Antibody variants against aminoglycoside phosphotransferase

Target, aminoglycoside phosphotransferase (residues unprefixed): MVTDTELIARAALAYLRTVGAAEPDLTRSRVVTGPTGTRYAALASSSGVPLIVYRFDPSGGQLRALKGVPEPVRSAYAAPDTAAA

Starting antibody Fv (heavy chain H:, light chain L:, each numbered sequentially): VH: EVQLVQSGAEVKKPGASVKVSCKASGYTFTDYIMHWVRQAPGQGLEWIGGIIPLNGTTKYRQKFQGRVTMTADTSTSTVYMELSSLRSEDTAVYYCARTDIFPINPKDLRYDVVWGQGTLVTVSS VL: DVQVTQSPSSLSASVGDRVTITCRSSQSLLSILGIDFLSWYLHKPGKAPQLLIYEASNRASGVPDRFSGSGSGTDFTLTISSLQPEDFATYYCMQERSAPWTFGQGTKVEIK

In silico complex, binder last:
Amino acid sequence: MVTDTELIARAALAYLRTVGAAEPDLTRSRVVTGPTGTRYAALASSSGVPLIVYRFDPSGGQLRALKGVPEPVRSAYAAPDTAAA
Amino acid sequence: EVQLVQSGAEVKKPGASVKVSCKASGYTFTDYIMHWVRQAPGQGLEWIGGIIPLNGTTKYRQKFQGRVTMTADTSTSTVYMELSSLRSEDTAVYYCARTDIFPINPKDLRYDVVWGQGTLVTVSS
Amino acid sequence: DVQVTQSPSSLSASVGDRVTITCRSSQSLLSILGIDFLSWYLHKPGKAPQLLIYEASNRASGVPDRFSGSGSGTDFTLTISSLQPEDFATYYCMQERSAPWTFGQGTKVEIK
Repeated sequence: MVTDTELIARAALAYLRTVGAAEPDLTRSRVVTGPTGTRYAALASSSGVPLIVYRFDPSGGQLRALKGVPEPVRSAYAAPDTAAA
Repeated sequence: EVQLVQSGAEVKKPGASVKVSCKASGYTFTDYIMHWVRQAPGQGLEWIGGIIPLNGTTKYRQKFQGRVTMTADTSTSTVYMELSSLRSEDTAVYYCARTDIFPINPKDLRYDVVWGQGTLVTVSS
Repeated sequence: DVQVTQSPSSLSASVGDRVTITCRSSQSLLSILGIDFLSWYLHKPGKAPQLLIYEASNRASGVPDRFSGSGSGTDFTLTISSLQPEDFATYYCMQERSAPWTFGQGTKVEIK
């Protein structure tokens, strides 16, 4: 089983290989599990805003960058540290 | 087989624009990043910028900001680089290059770069 | 912008020679993951560049064992342990720690 820490480290490496990538805050980055059990590695800024989200595919062990922020991740990051609160 | 096939050579006059295409095949287009690099005669390699086809995010070297536009068409798996207000010093071979950003399993953190064949752009009066 | 500077600009060598090329960065290329984002490329006229080394010391797929990279932070070295006829080319280091990506000025390795 791939641990959350391992998924975040792999996601961070993939992200840092991109040109123009802002360095993520690993203390704000985390794995979010959706209602169907799908695991997402969310890399966040120091202000707690998602920079990029990867979906974990356990069958191949791959991370796939997503076009946007999926609802489980959006909900997880919308708690009390939303900018308006 | 992973391939990047670029459009053919171009001859342009100063002040014109050029649009070079880079058609990708053999991989999932939106999983990677595309870069453009050029080499003028007798000069070294120069990075122009890059694009993330998944979401269209671009980053350009400052000297090209305002003159370069990179776009991606996911339906044709093609990246374009348009350079405007051409000058003689823009004469160069332009390469597209795909960088590998997807980690696979924990044991395989390989990194690879695939290059197009290059496109000669000549700017002369 | 991060600048990278190579030394020497050119060298002459014979087949079988050991060759070293250095690259110095104006800023540290070491990331929060402990990985140095420094690559080495080989480039021949009329051909696309070829990745040799990524992340300072990792050999790219298909690259012979005679190529090795070392260094960390701001100082990096490419070593060719026994030069072969196909190794006469121009070599570039490139930093990819921060945009814009920047190349060294190149080192031309010529037959003696």

Every structure and every effect on binding here is predicted by computation rather than measured.

1. L:Glu55 forms a salt bridge with target Arg17. How does L:Glu55→Gln affect the favourability of binding? Prediction: it goes down. The candidate cannot be placed reliably on the target. Glutamine keeps the size but drops the charge, which suggests that the charge matters.

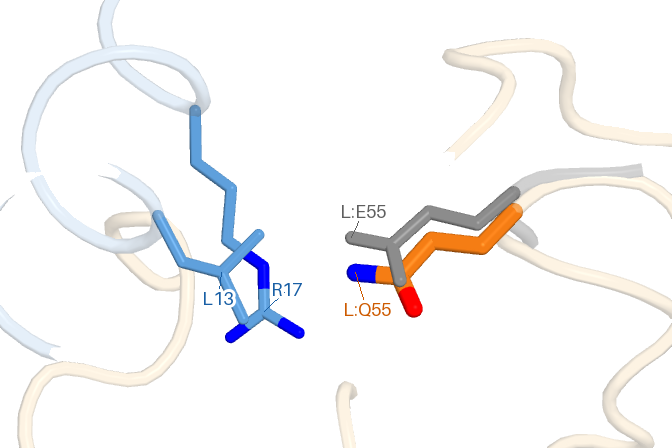
L:Glu55→Gln laid onto the parent's pose, with the old side chain gray, the new one orange, and target Leu13 and Arg17 blue. In every panel, a dashed line is a polar contact in that particular model; the text follows the consensus of the predictions, so the two can differ.

2. L:Ile32, in CDR-L1, rests against Glu23, Pro24 and Leu26, with a backbone hydrogen bond to Glu23. Is the effect of L:Ile32→Lys on affinity positive, negative or null? Prediction: negative. No dependable binding arrangement emerges. Despite the nearby glutamate, a charged side chain probably suits this partly nonpolar patch poorly.

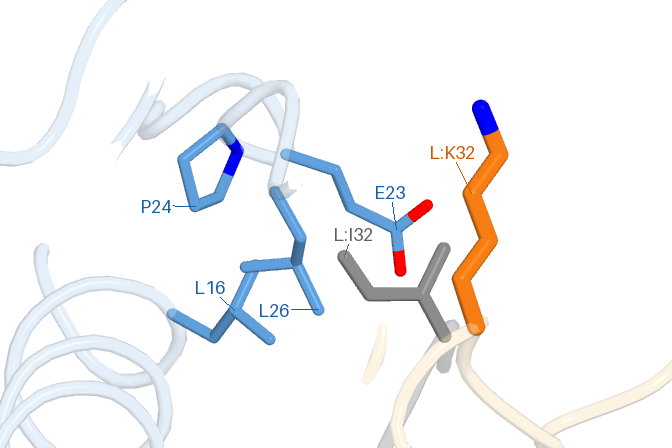
L:Ile32→Lys beside target Leu16, Glu23, Pro24 and Leu26.

3. At the same patch, does L:Ile32→Trp reduce affinity? Prediction: yes, it reduces it. The antibody's placement is again uncertain. Tryptophan is hydrophobic but much bulkier than isoleucine, so shape seems to count too.

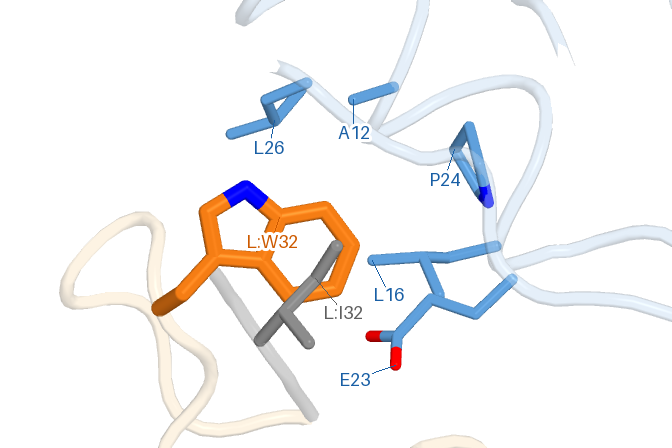
L:Ile32→Trp beside target Leu16, Glu23, Pro24 and Leu26.

4. H:Tyr111, in CDR-H3, lies against Arg17. How does H:Tyr111→Ile compare with the parent sequence in affinity? Prediction: it falls short. The new contacts cannot be assigned, but a flat ring may support arginine better than a branched side chain does.

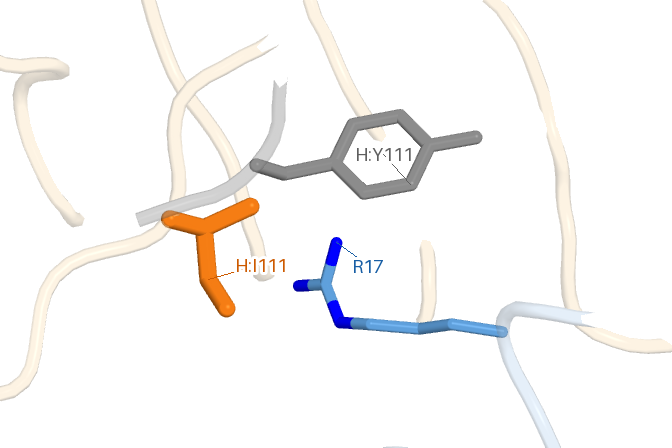
H:Tyr111→Ile beside target Arg17.

5. L:Leu33, in CDR-L1, touches Ala12, Leu13 and Leu16 on a target helix. What does L:Leu33→Asp do to the favourability of binding? Prediction: it goes down. The complex has no clear geometry, plausibly because burying a charge against these nonpolar residues is costly.

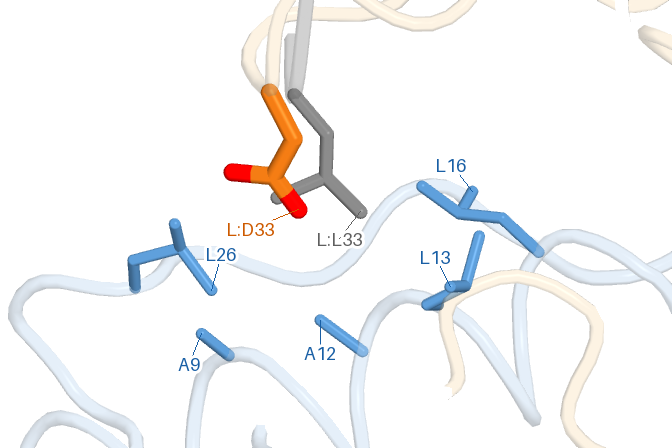
L:Leu33→Asp laid onto the parent's pose, near target Ala12, Leu13 and Leu16.

6. H:Pro106, in CDR-H3, contacts Arg10. Is the effect of H:Pro106→Arg on affinity positive, negative or null? Prediction: positive, and this candidate becomes the parent sequence. Arginine keeps the Arg10 contact and also reaches Glu6. Longer reach or release from proline's rigid backbone could account for the gain.

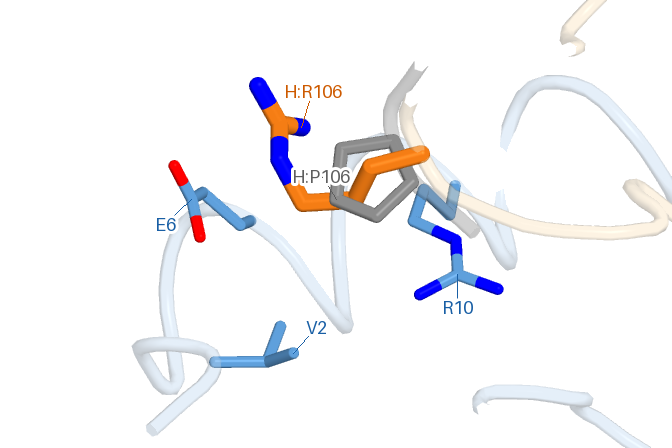
H:Pro106→Arg beside target Val2, Glu6 and Arg10.

7. H:Phe102, in CDR-H3, sits against Tyr54 and Ala65 on the target's strands. Does H:Phe102→Tyr reduce affinity? Prediction: yes, it does. Tyrosine finds no consistent contact, and H:Leu109 loses its backbone hydrogen bond to Arg17. The added hydroxyl may be hard to accommodate here.

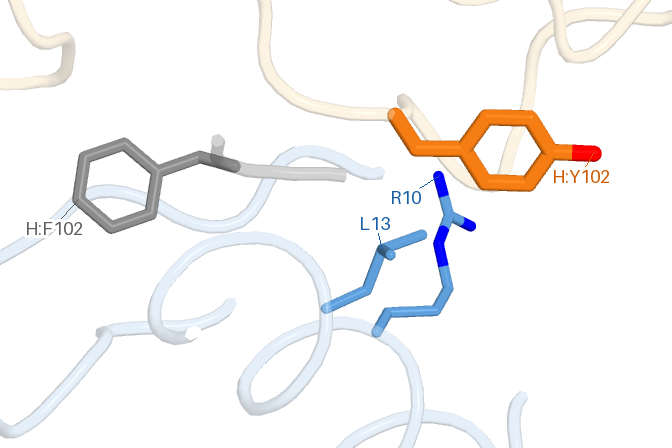
H:Phe102→Tyr with the parent laid onto the new pose, near target Arg10 and Leu13.

8. H:Ile101, also in CDR-H3, leans on Arg17. How does H:Ile101→Val compare with the parent sequence in affinity? Prediction: it falls short. Valine touches Ala14 instead, and H:Phe102 loses Ala65. The swap may sacrifice reach while keeping the backbone restrictions of a beta-branched residue.

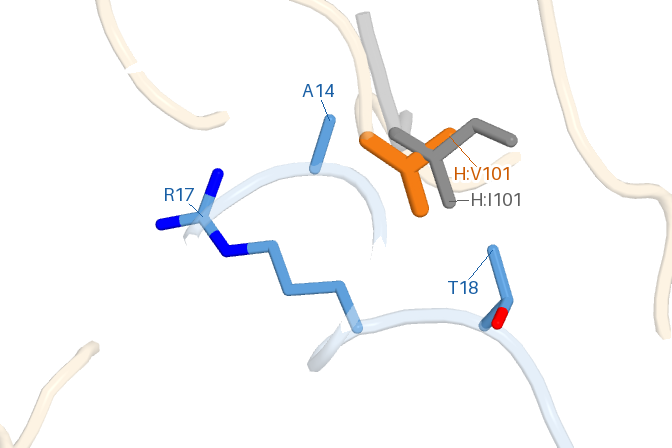
H:Ile101→Val beside target Ala14, Arg17 and Thr18.

9. L:Leu33 covers Ala12, Leu13 and Leu16. How is the favourability of binding affected by L:Leu33→Phe? Prediction: it drops sharply. No trustworthy placement results. Since aspartate also fared worse, this helix face probably needs both leucine's nonpolar character and its size.

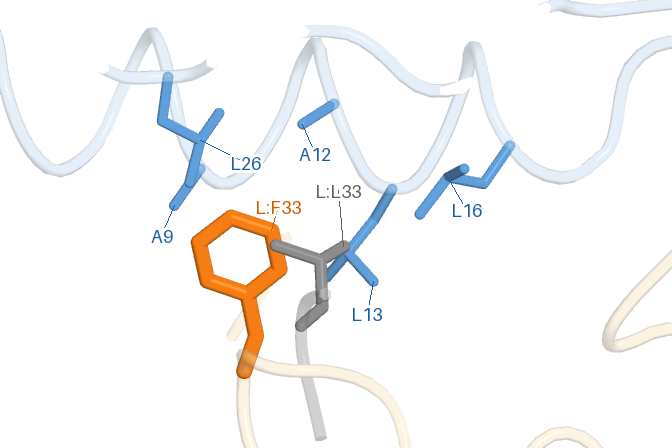
L:Leu33→Phe beside target Ala12, Leu13 and Leu16.

10. L:Glu55 still pairs with Arg17 now that H:Arg106 is present. Is the effect of L:Glu55→Gln on affinity positive, negative or null in this setting? Prediction: strongly negative. The binding arrangement is once more unresolved, supporting the inference that the salt bridge matters.

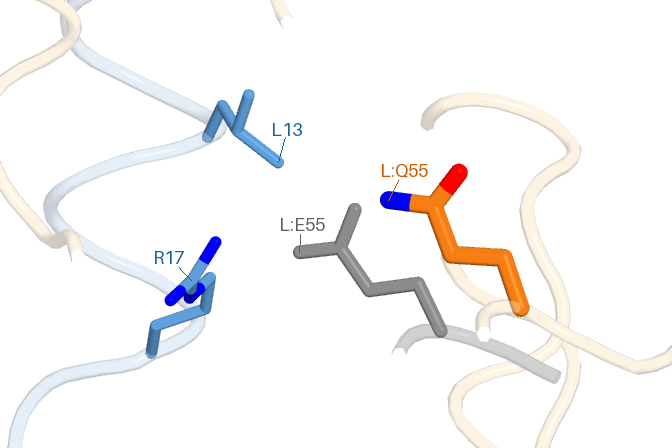
L:Glu55→Gln beside target Leu13 and Arg17.

11. H:Ile101 contacts Arg17 in the parent sequence. Does H:Ile101→Gly reduce affinity? Prediction: no, it raises it, and the swap is kept. Glycine only grazes Ala14, Tyr15 and Tyr54, so its contacts do not explain the gain. Unlike valine, it removes the branching altogether, perhaps letting the loop settle more comfortably.

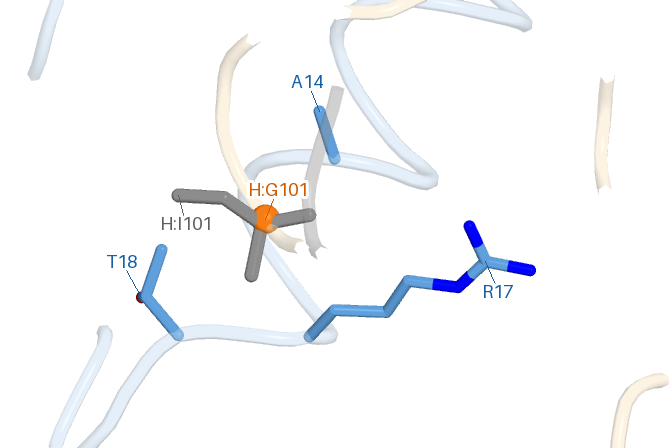
H:Ile101→Gly beside target Ala14, Arg17 and Thr18.

12. L:Ile35, in CDR-L1, just brushes Leu13. How does L:Ile35→Phe compare with the parent sequence in affinity? Prediction: it falls far short. Phenylalanine presses on Leu13, while L:Ile32 gains contact with Leu16 but loses its backbone hydrogen bond to Glu23. The extra bulk may displace the loop.

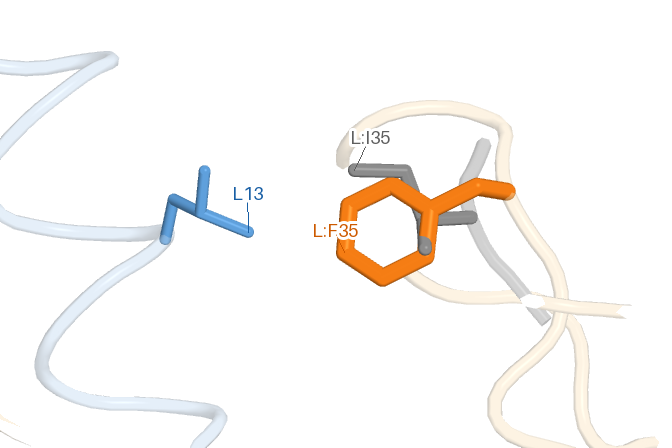
L:Ile35→Phe beside target Leu13.

13. H:Phe102 now touches Thr18, Ile52, Tyr54 and Ala65. How does H:Phe102→Leu affect the favourability of binding? Prediction: it is essentially unaffected, and phenylalanine stays. Leucine retains only Ala65, and L:Ile32 loses its hydrogen bond to Glu23. These losses leave the even outcome unexplained, though nonpolar character may matter more here than a ring.

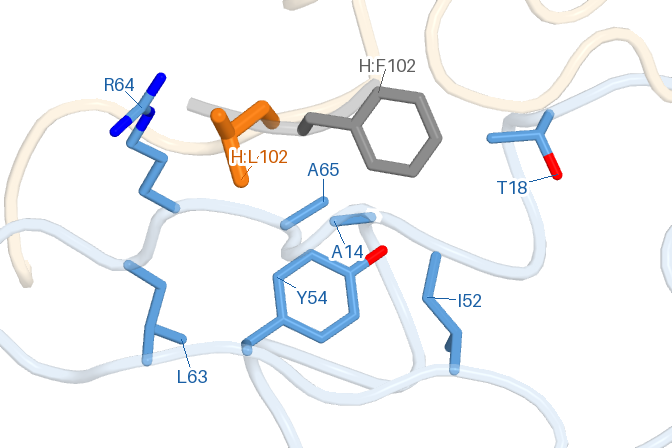
H:Phe102→Leu beside target Thr18, Ile52, Tyr54 and Ala65.

14. L:Ser31, in CDR-L1, lightly touches Leu16 and Glu23. Is the effect of L:Ser31→Asp on affinity positive, negative or null? Prediction: strongly negative. The candidate has no well-defined position on the target. Repulsion between aspartate and Glu23 is a likely cause.

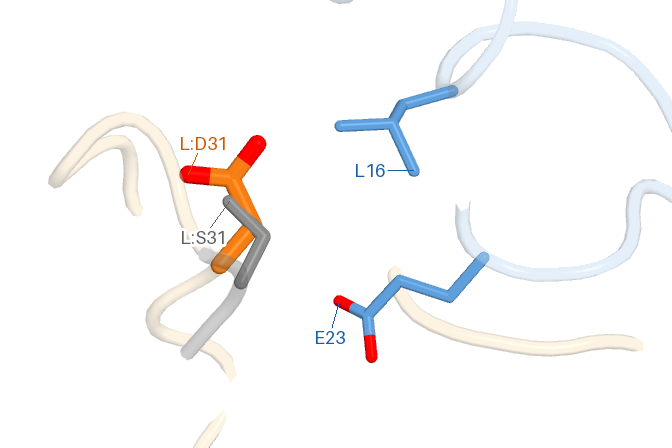
L:Ser31→Asp beside target Leu16 and Glu23.

15. H:Arg106 now contacts Val2 and Arg10 and shares a backbone hydrogen bond with Gly61. Does H:Arg106→Ile reduce affinity? Prediction: no, it raises it, and isoleucine is carried forward. It keeps that bond and nestles against Leu7, Arg10, Phe56, Gly61 and Leu63. Arg10 also gains a backbone hydrogen bond with H:Asp108 and contact with H:Leu109. Isoleucine probably fills this largely hydrophobic site better than arginine or proline.

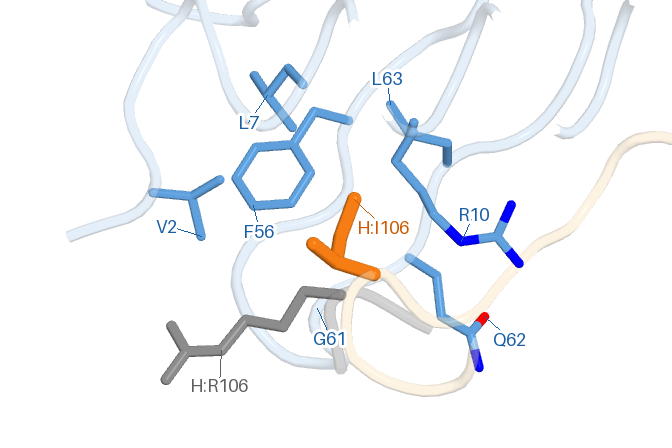
H:Arg106→Ile beside target Leu7, Arg10, Phe56, Gly61 and Leu63.

16. H:Pro103, in CDR-H3, skims Leu63 and Arg64. How does H:Pro103→Ala compare with the parent sequence in affinity? Prediction: it far outperforms it, and the swap is kept. Alanine only brushes Gln62, Leu63 and Arg64, but backbone hydrogen bonds now link H:Gly101 with Tyr54 and H:Phe102 with Ala65, and H:Asp31 rests against Arg64. H:Phe102 loses Tyr54, H:Ile106 loses Leu7, and H:Asp108 loses its bond to Arg10. Removing proline may let the loop align with the target strand.

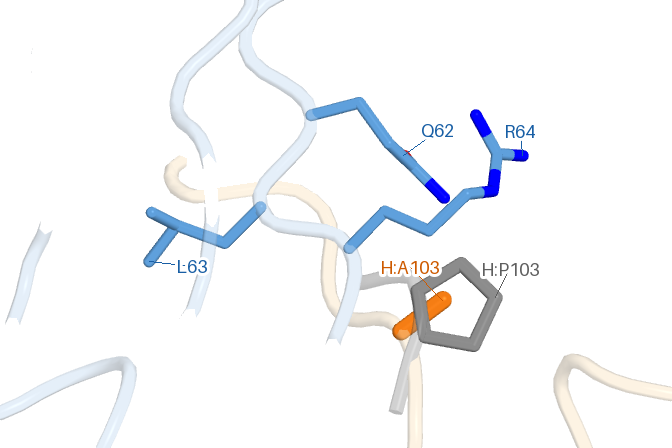
H:Pro103→Ala beside target Gln62, Leu63 and Arg64.

The best candidate overall carries H:Ile101→Gly + H:Pro103→Ala + H:Pro106→Ile. Its interface is modelled with confidence, and it is predicted to bind far better than the starting antibody.

Final sequence: VH: EVQLVQSGAEVKKPGASVKVSCKASGYTFTDYIMHWVRQAPGQGLEWIGGIIPLNGTTKYRQKFQGRVTMTADTSTSTVYMELSSLRSEDTAVYYCARTDGFAINIKDLRYDVVWGQGTLVTVSS VL: DVQVTQSPSSLSASVGDRVTITCRSSQSLLSILGIDFLSWYLHKPGKAPQLLIYEASNRASGVPDRFSGSGSGTDFTLTISSLQPEDFATYYCMQERSAPWTFGQGTKVEIK

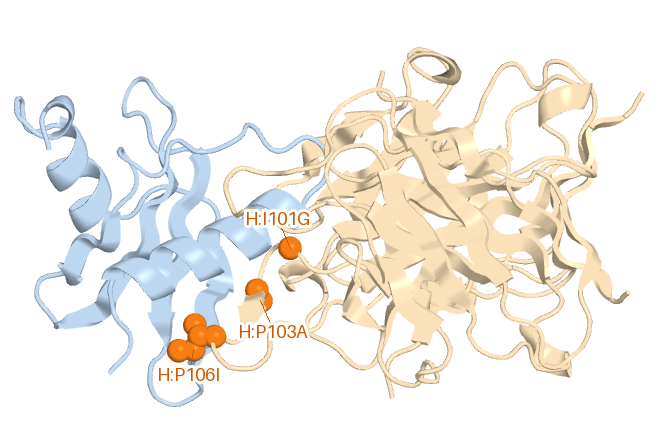
The final complex, with the target pale blue, the antibody pale orange, and the changed positions H:Gly101, H:Ala103 and H:Ile106 as orange spheres.

Against this target, the predictions favour a CDR-H3 whose backbone can hydrogen-bond with Gly61, Leu63 and Ala65. They prefer glycine at H:101, alanine at H:103, hydrophobic isoleucine at H:106, and nonpolar phenylalanine or leucine at H:102. Around target Arg17, they favour a negative charge at L:55 and an aromatic ring at H:111. In CDR-L1, the medium-sized aliphatic residues L:Ile32 and L:Leu33 suit the helix face and adjoining loop. The modelled interface also includes salt bridges from H:Asp31 to Arg64, H:Asp100 to Arg17 and L:Arg97 to Glu23, plus aromatic contacts around Val19, though no swap tests these.

The predictions argue against lysine at L:32, aspartate at L:31 or L:33, and bulky aromatics at L:32, L:33 or L:35. In CDR-H3, they disfavour beta branching at H:101, tyrosine at H:102, and proline at H:103 or H:106.